# Designing a nanobody against a DUF2007 domain-containing protein

The target is a DUF2007 domain-containing protein from a candidate division Zixibacteria bacterium.

Target sequence: MTDDGNELVCLRTFNERTQAELTKAYLEAHGIEVIVRADDAGGMIPSITMSASRPCILVRVKDAAEAQRLLKDAEDKLKEQE

Starting nanobody, numbered sequentially along the chain: DVQLVESGGGLVQPGGSLRLSCAASGRNFSNRSFGWFRQAPGKEREFVVAITRYGSTDDAVSLEGRFTISRDNAKNTVYLQINSLRPEDTAVYYCASGIGIFDYAREGEDDFDYWGQGTLVTVSS

A model of the two together, with the target as the first chain:
Amino acid sequence: MTDDGNELVCLRTFNERTQAELTKAYLEAHGIEVIVRADDAGGMIPSITMSASRPCILVRVKDAAEAQRLLKDAEDKLKEQE
Amino acid sequence: DVQLVESGGGLVQPGGSLRLSCAASGRNFSNRSFGWFRQAPGKEREFVVAITRYGSTDDAVSLEGRFTISRDNAKNTVYLQINSLRPEDTAVYYCASGIGIFDYAREGEDDFDYWGQGTLVTVSS
């Protein structure tokens, strides 16, 4: 049947679109396809029940674990240097 | 390598205010995100508020804006201002820290690597 691994999931939310775009660039440099979803494109319901709608990065479900690992690995390297 | 020590908890009257402090040790304070969580008796620990390395904040909507986080990079200290205290705010409050290269919202416990021992806030009538 359908491969649900290709559905998109919001991996992280951001306060500013620019930070979502920078994080997208990092992940795409490591082979993860990323789409930035920003509230400014929809406009009409930015603050439904989940607070103000924030920019987020969307990845395919099958890529979510690797994407999270890539982000954590970068931050863990900084931890190790302390 | 980071140690977090909360202080400022205690007994307070309903409607009062309280400021908690979290002293952080270790290098790279300015590159860290911080958060406050709390755990009331018999409940799971829950997210309260967080602040990114750039100063952007995110709070739990259910707390109605009564909780404000701030940071002082010169003093390596994070603060939680609690206003309009209610008995249901009685809990152990925990400071948490993570490395914040990427400026995304951090509301989950697994977004933070280091945790303090907690400070108790008791609101009585």

All structures and binding effects described here are computed predictions, not measurements.

## Design 1: D111G

Q: Compared with the template (the best design so far, here the starting nanobody), does the D111G version bind better?

A: No, predicted binding declines sharply. Binder D111, in CDR3, has no stable target contact, yet with glycine the nanobody has no reliable placement. The contacts do not explain this, though glycine may loosen the loop.

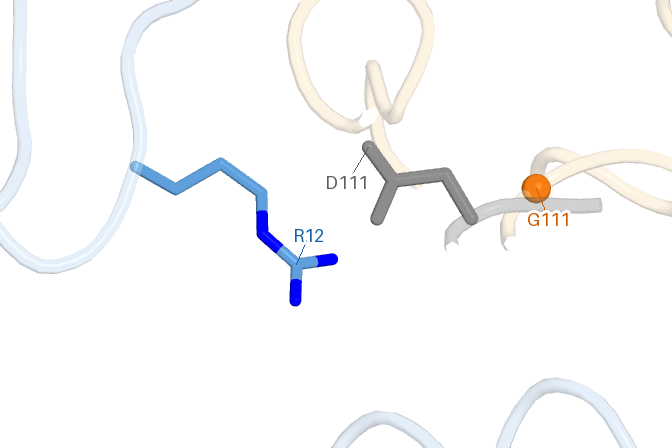
D111G with target R12, showing the old side chain in gray, the new in orange and the target in blue. Dashes in these pictures mark polar contacts in a single prediction; the description keeps to bonds found in a majority of the models.

## Design 2: R106E

Q: Does R106E undermine what the template already does well?

A: Yes, it undermines predicted binding. In CDR3, R106 forms a salt bridge with target E75, whereas the mutant's binding mode is uncertain. Glutamate probably turns that attraction into repulsion.

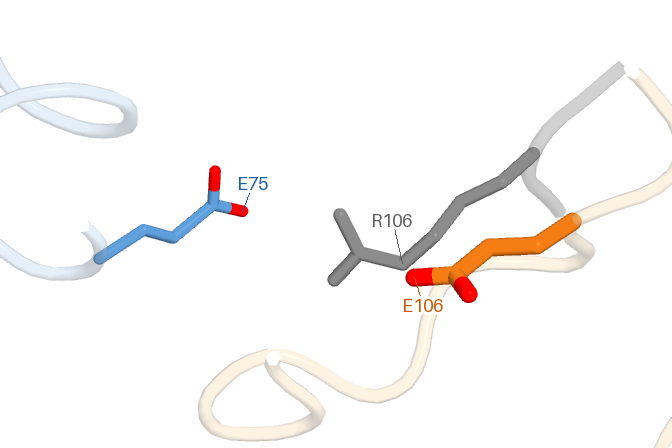
R106E with target E75.

## Design 3: Y114N

Q: What happens to binding if we go with Y114N?

A: Predicted binding is roughly unchanged, so the template stays. Binder Y114, in CDR3, only grazes target K79, and asparagine makes no lasting contact. The ring seems to add little.

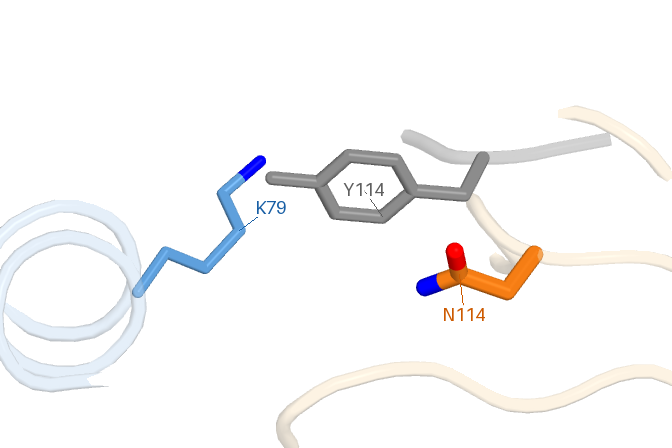
Y114N with target K79.

## Design 4: I101G

Q: Does the I101G version improve on the template's binding?

A: No, modelled binding falls steeply. In CDR3, I101 packs against A74, E75 and L78 on a target helix, and its backbone hydrogen-bonds to that E75. The glycine mutant has no dependable pose, probably because it loses hydrophobic packing and gains flexibility.

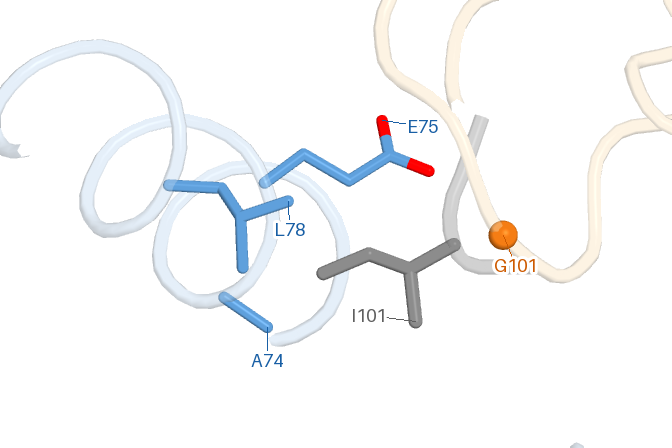
I101G overlaid on the template's pose, with target A74, E75 and L78.

## Design 5: N31L/F102I/D113I

Q: Does N31L/F102I/D113I undercut the template?

A: Yes, predicted binding suffers badly, and no clear pose emerges. In CDR3, F102 nestles among target T23, Y26, L71, A74 and E75, while binder D113 forms salt bridges with target K72 and K79. N31 in CDR1 has no steady partner. Isoleucine supplies neither a broad ring nor a negative charge, but the mutations' effects cannot be separated.

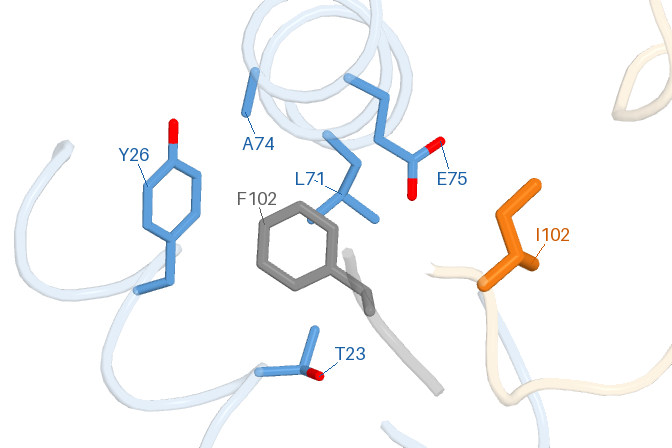
F102I overlaid on the template's pose, with target T23, Y26, L71, A74 and E75.

## Design 6: I99R/D103S

Q: What happens to binding with I99R/D103S?

A: It is predicted to get much weaker, with no settled pose. In CDR3, I99 lies against target E75, L78 and K79, and binder D103 against target Q19. Arginine may fit poorly where a compact hydrophobic group sits, and serine may be too short to keep aspartate's contact. Either could be responsible.

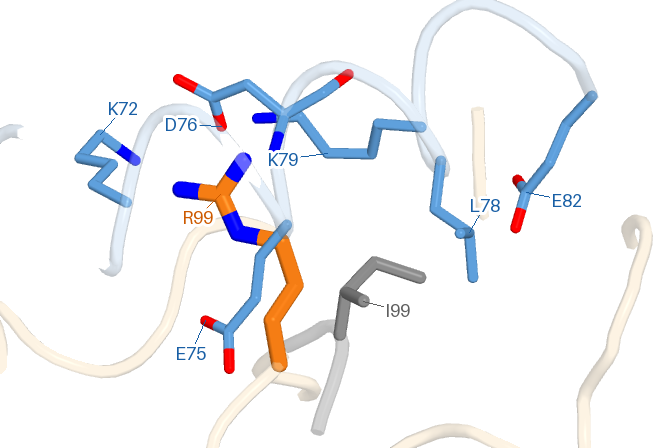
I99R overlaid on the template's pose, with target K72, E75, D76, L78, K79 and E82.

## Design 7: R32Y/D103S

Q: Next to the template, does R32Y/D103S bind better?

A: No, computed binding drops heavily and the placement becomes unreliable. Tyrosine cannot keep the salt bridge from R32 in CDR1 to target E82, and D103S again alters the residue resting on target Q19. Its recurrence casts suspicion on D103S without isolating it.

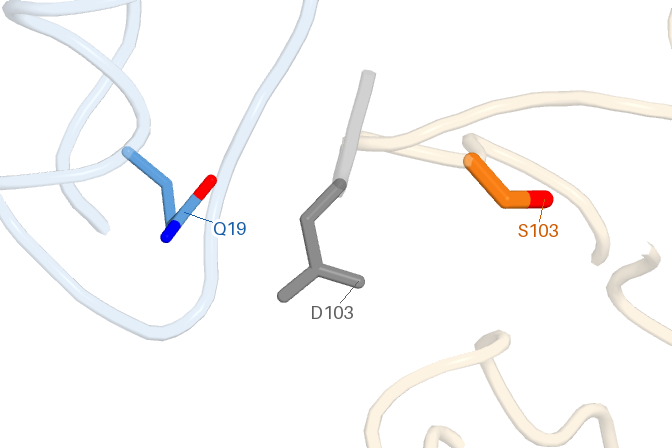
D103S overlaid on the template's pose, with target Q19.

## Design 8: Y54W/S56F/D111S

Q: Does Y54W/S56F/D111S undermine the template's strengths?

A: Yes, severely: predicted binding falls and no convincing pose remains. In CDR2, Y54 brushes target Q19, while binder S56 packs and hydrogen-bonds with target N15. Phenylalanine lacks serine's hydroxyl and may crowd that spot. Binder D111, sensitive in design 1, also changes, so the cause stays open.

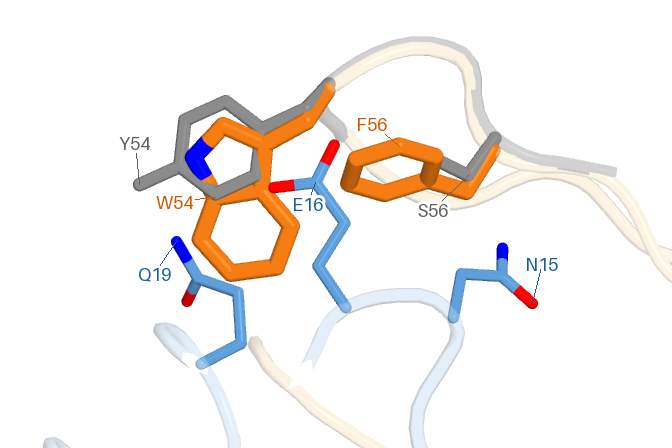
Y54W/S56F overlaid on the template's pose, with target N15, E16 and Q19.

## Design 9: Y54W/I99L/Y104P

Q: What if we go with Y54W/I99L/Y104P?

A: Expected binding gets far weaker, and the pose is uncertain. In CDR3, Y104 rests on target R12 and F14; proline removes the aromatic ring and may distort the backbone. I99L reshapes a side chain facing the target helix, and Y54W enlarges one near target Q19, so either may contribute too.

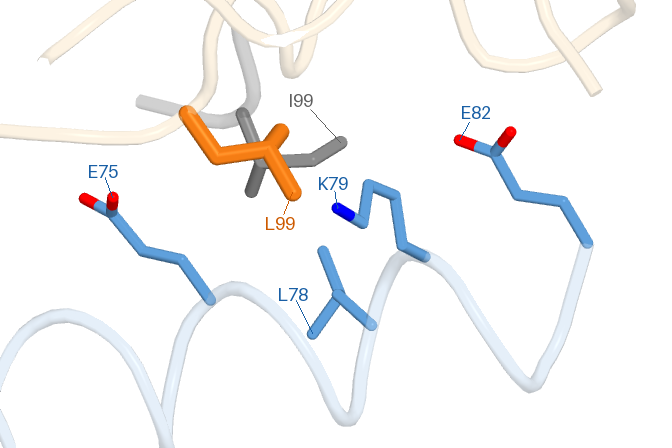
I99L overlaid on the template's pose, with target E75, L78, K79 and E82.

## Design 10: A105N

Q: Does the A105N version bind better than the template?

A: Yes, predicted binding improves, and A105N joins the template. In CDR3, A105 makes a backbone-to-backbone hydrogen bond with T13 on a target strand. Asparagine keeps it, adds hydrogen bonding to that threonine and packs against target T13 and F14. The longer polar side chain seems to use surface that alanine cannot reach.

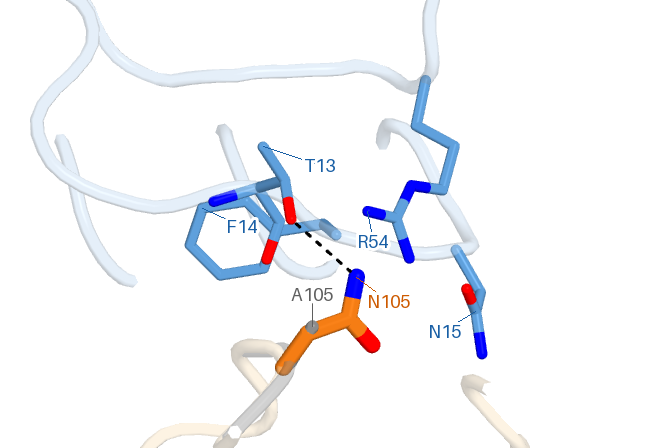
A105N with target T13, F14, N15 and R54.

## Design 11: G98A/I101L/G108Y

Q: Does G98A/I101L/G108Y undermine what the template does well?

A: No, it builds on it: modelled binding improves, and these CDR3 mutations carry forward. Binder L101 keeps isoleucine's packing with target A74, E75 and L78, though not its backbone hydrogen bond. Neither glycine has a steady contact; binder A98 still has none, and binder Y108 only skims target R12. Binder D113 now also lies near the like-charged target D76. Replacing glycines may stiffen the loop, but the contacts do not explain the gain.

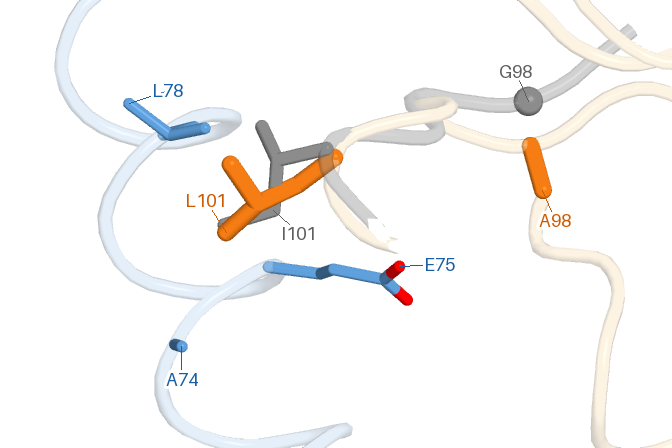
I101L/G98A with target A74, E75 and L78.

## Design 12: N28T/T57I

Q: What becomes of binding with N28T/T57I?

A: It is predicted to weaken. CDR1 position 28 gains packing against target E82, while CDR2 position 57 grazes target N15 and R54 as before. Binder Y104 gains a hydrogen bond to target E75, but binder D113 leaves target D76 and loses its salt bridge with target K72. That lost bridge may outweigh the gains.

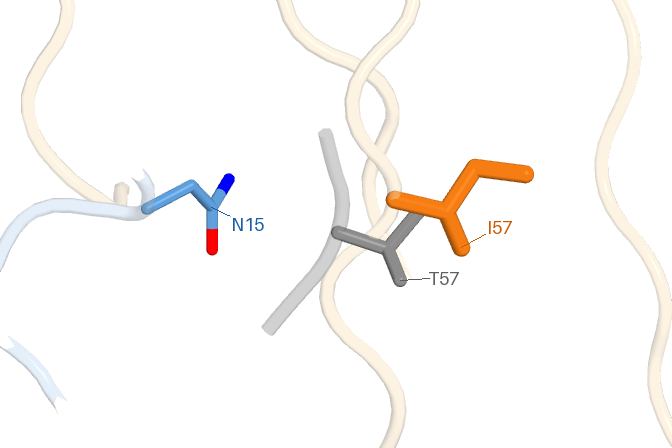
T57I with target N15.

## Design 13: N31R/T57I

Q: Against the template, does N31R/T57I improve binding?

A: No, predicted binding declines greatly, leaving no trustworthy pose. In the template, binder N31 has no stable contact and binder T57 only brushes target N15 and R54, so the contacts offer no explanation.

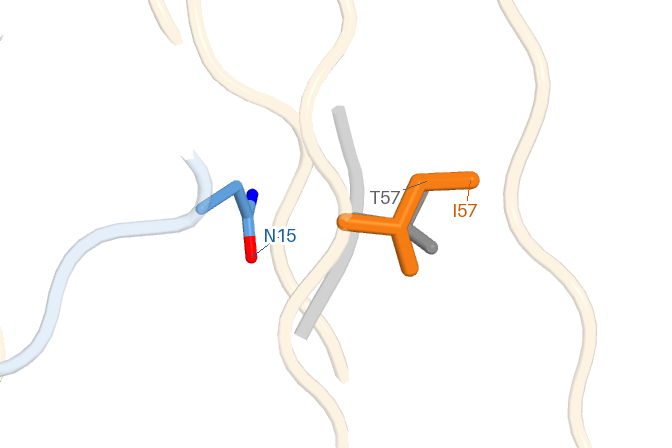
T57I overlaid on the template's pose, with target N15.

## Design 14: R32Y/T57I

Q: Does R32Y/T57I set the template back?

A: No, it keeps pace in predicted binding, though it is not adopted. Binder position 32 trades its salt bridge with target E82 for a faint touch, and binder position 57 still grazes target N15. This tolerance points toward D103S in design 7 and N31R in design 13 as the likelier causes of those losses.

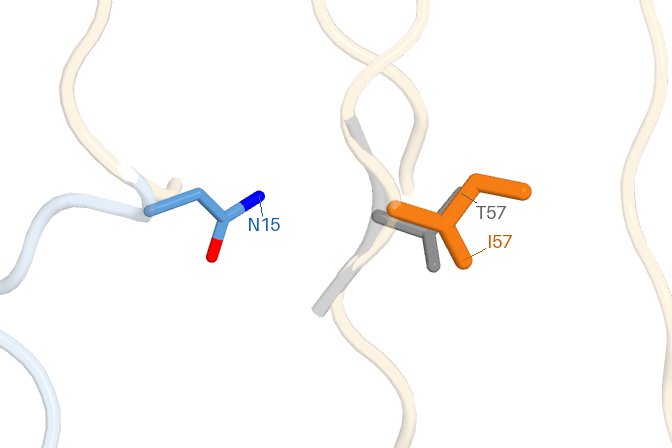
T57I with target N15.

## Design 15: D58E/D113E

Q: What happens if we choose D58E/D113E?

A: Computed binding gets weaker. In CDR2, D58 forms a salt bridge with target R54, which glutamate hardly touches. Binder E113 keeps the bridge to target K79 and stays near target D76, but loses target K72. The charges are unchanged, so side-chain length probably matters at one or both positions.

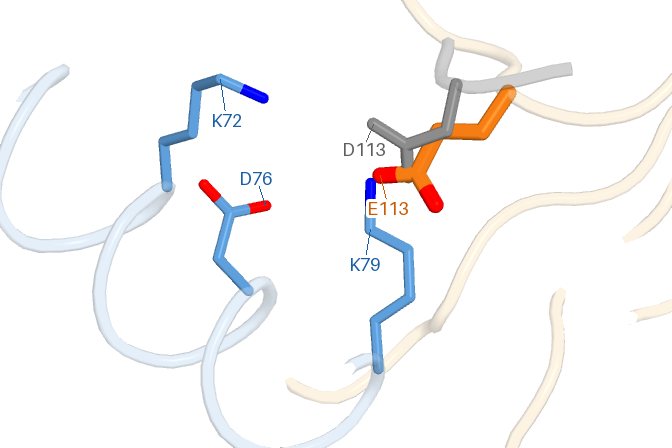
D113E with target K72, D76 and K79.

## Design 16: R32Y/D58I

Q: Does the R32Y/D58I version outdo the template's binding?

A: No, predicted binding is on a par, and the template stays. The salt bridges to target E82 and R54 disappear, and binder Y32 finds no steady partner. However, binder I58 packs against target R54 and binder I99 gains packing with target E75, which may compensate.

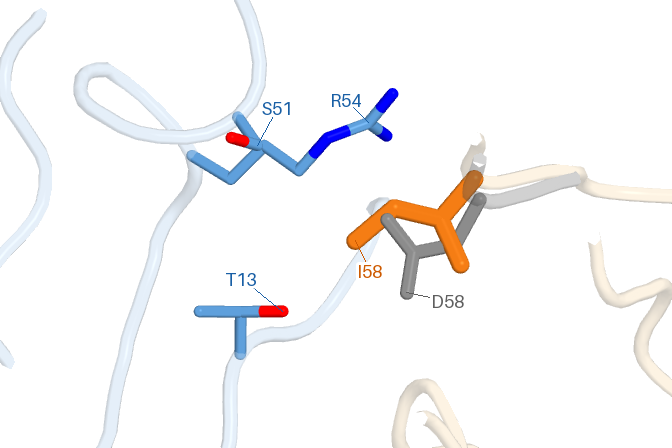
D58I with target T13, S51 and R54.

## Design 17: T57I/F112Y

Q: Does T57I/F112Y undermine the template?

A: No, it builds on it, with better predicted binding, and both mutations are kept. Binder position 57 goes from glancing contacts to a backbone hydrogen bond with target N15, while neighbouring S56 swaps packing on that asparagine for a hydrogen bond to target Q19. Binder I99 gains packing and binder L101 a backbone hydrogen bond with target E75, though the leucine leaves target A74.

Position 112 in CDR3 has no steady contact before or after. Since T57I brings no gain in its other pairings, F112Y may help indirectly, but neither is tested alone.

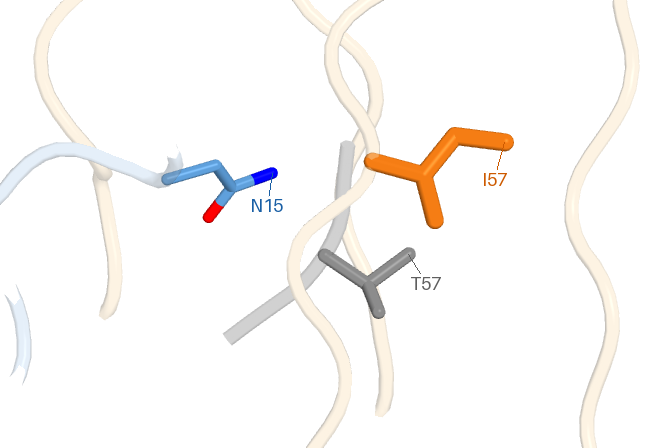
T57I with target N15.

## Design 18: R32Y/D58I

Q: What happens to binding with R32Y/D58I on this updated template?

A: It is predicted to weaken. Salt bridges give way to a hydrogen bond from binder Y32 to target E82 and packing of binder I58 against target R54. Contacts with target A74 and N15 are gained, but binder S56 loses its hydrogen bond to target Q19 and binder F102 its packing with target L22. The same pair is neutral in design 16, so its cost appears to depend on the template.

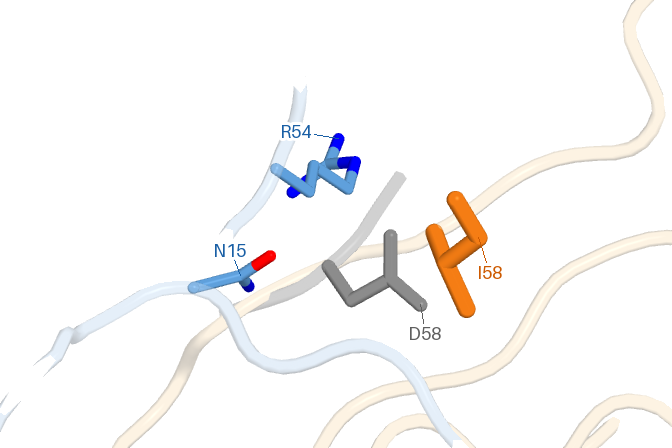
D58I with target N15 and R54.

## Design 19: N28T/D58I

Q: Compared with the template, does N28T/D58I bind better?

A: No, modelled binding declines. Binder T28 packs and hydrogen-bonds with target E82, which asparagine only grazes, and binder I58 again replaces the salt bridge to target R54 with packing. Despite gains at target A74 and T13, the same contacts with target Q19 and L22 vanish as in design 18, suggesting that the shared D58I is responsible.

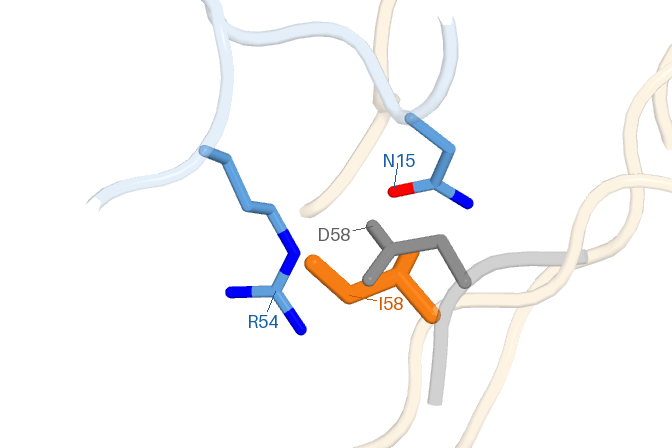
D58I with target N15 and R54.

## What this target wants from a binder

The best overall is design 17, carrying T57I/G98A/I101L/A105N/G108Y/F112Y. It is predicted to bind far better than the starting nanobody, with moderate confidence in the modelled interface.

Final sequence: DVQLVESGGGLVQPGGSLRLSCAASGRNFSNRSFGWFRQAPGKEREFVVAITRYGSIDDAVSLEGRFTISRDNAKNTVYLQINSLRPEDTAVYYCASAIGLFDYNREYEDDYDYWGQGTLVTVSS

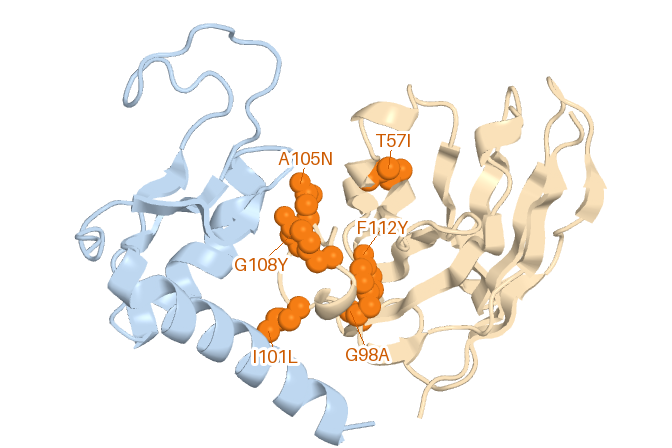
The final complex, with the target pale blue, the binder pale orange and side chains that differ from the start as orange spheres.

The predictions favor a hydrophobic CDR3 face against the target's helices: isoleucine at binder position 99, leucine or isoleucine at 101, and phenylalanine at 102. Along target R12, T13 and F14, they favor the binder's aromatic Y104 and polar N105, the only gain traced to a single mutation.

They also favor complementary charges: binder R106 for target E75, and short aspartates at binder 113 for target K72 and K79 and at binder 58 for target R54. Binder D111, which bridges to target R12 in the final model, appears worth keeping, as does binder D103 against target Q19. In CDR2, S56 and the backbone of I57 supply hydrogen bonds, while the salt bridge from R32 in CDR1 seems more dispensable.

The predictions argue against glycine at binder 101 or 111 and charge reversal at 106. Less firmly, because these mutations come in combinations, they disfavor removing the binder's aromatic rings at 102 and 104, replacing its N31, or lengthening its aspartates at 58 and 113.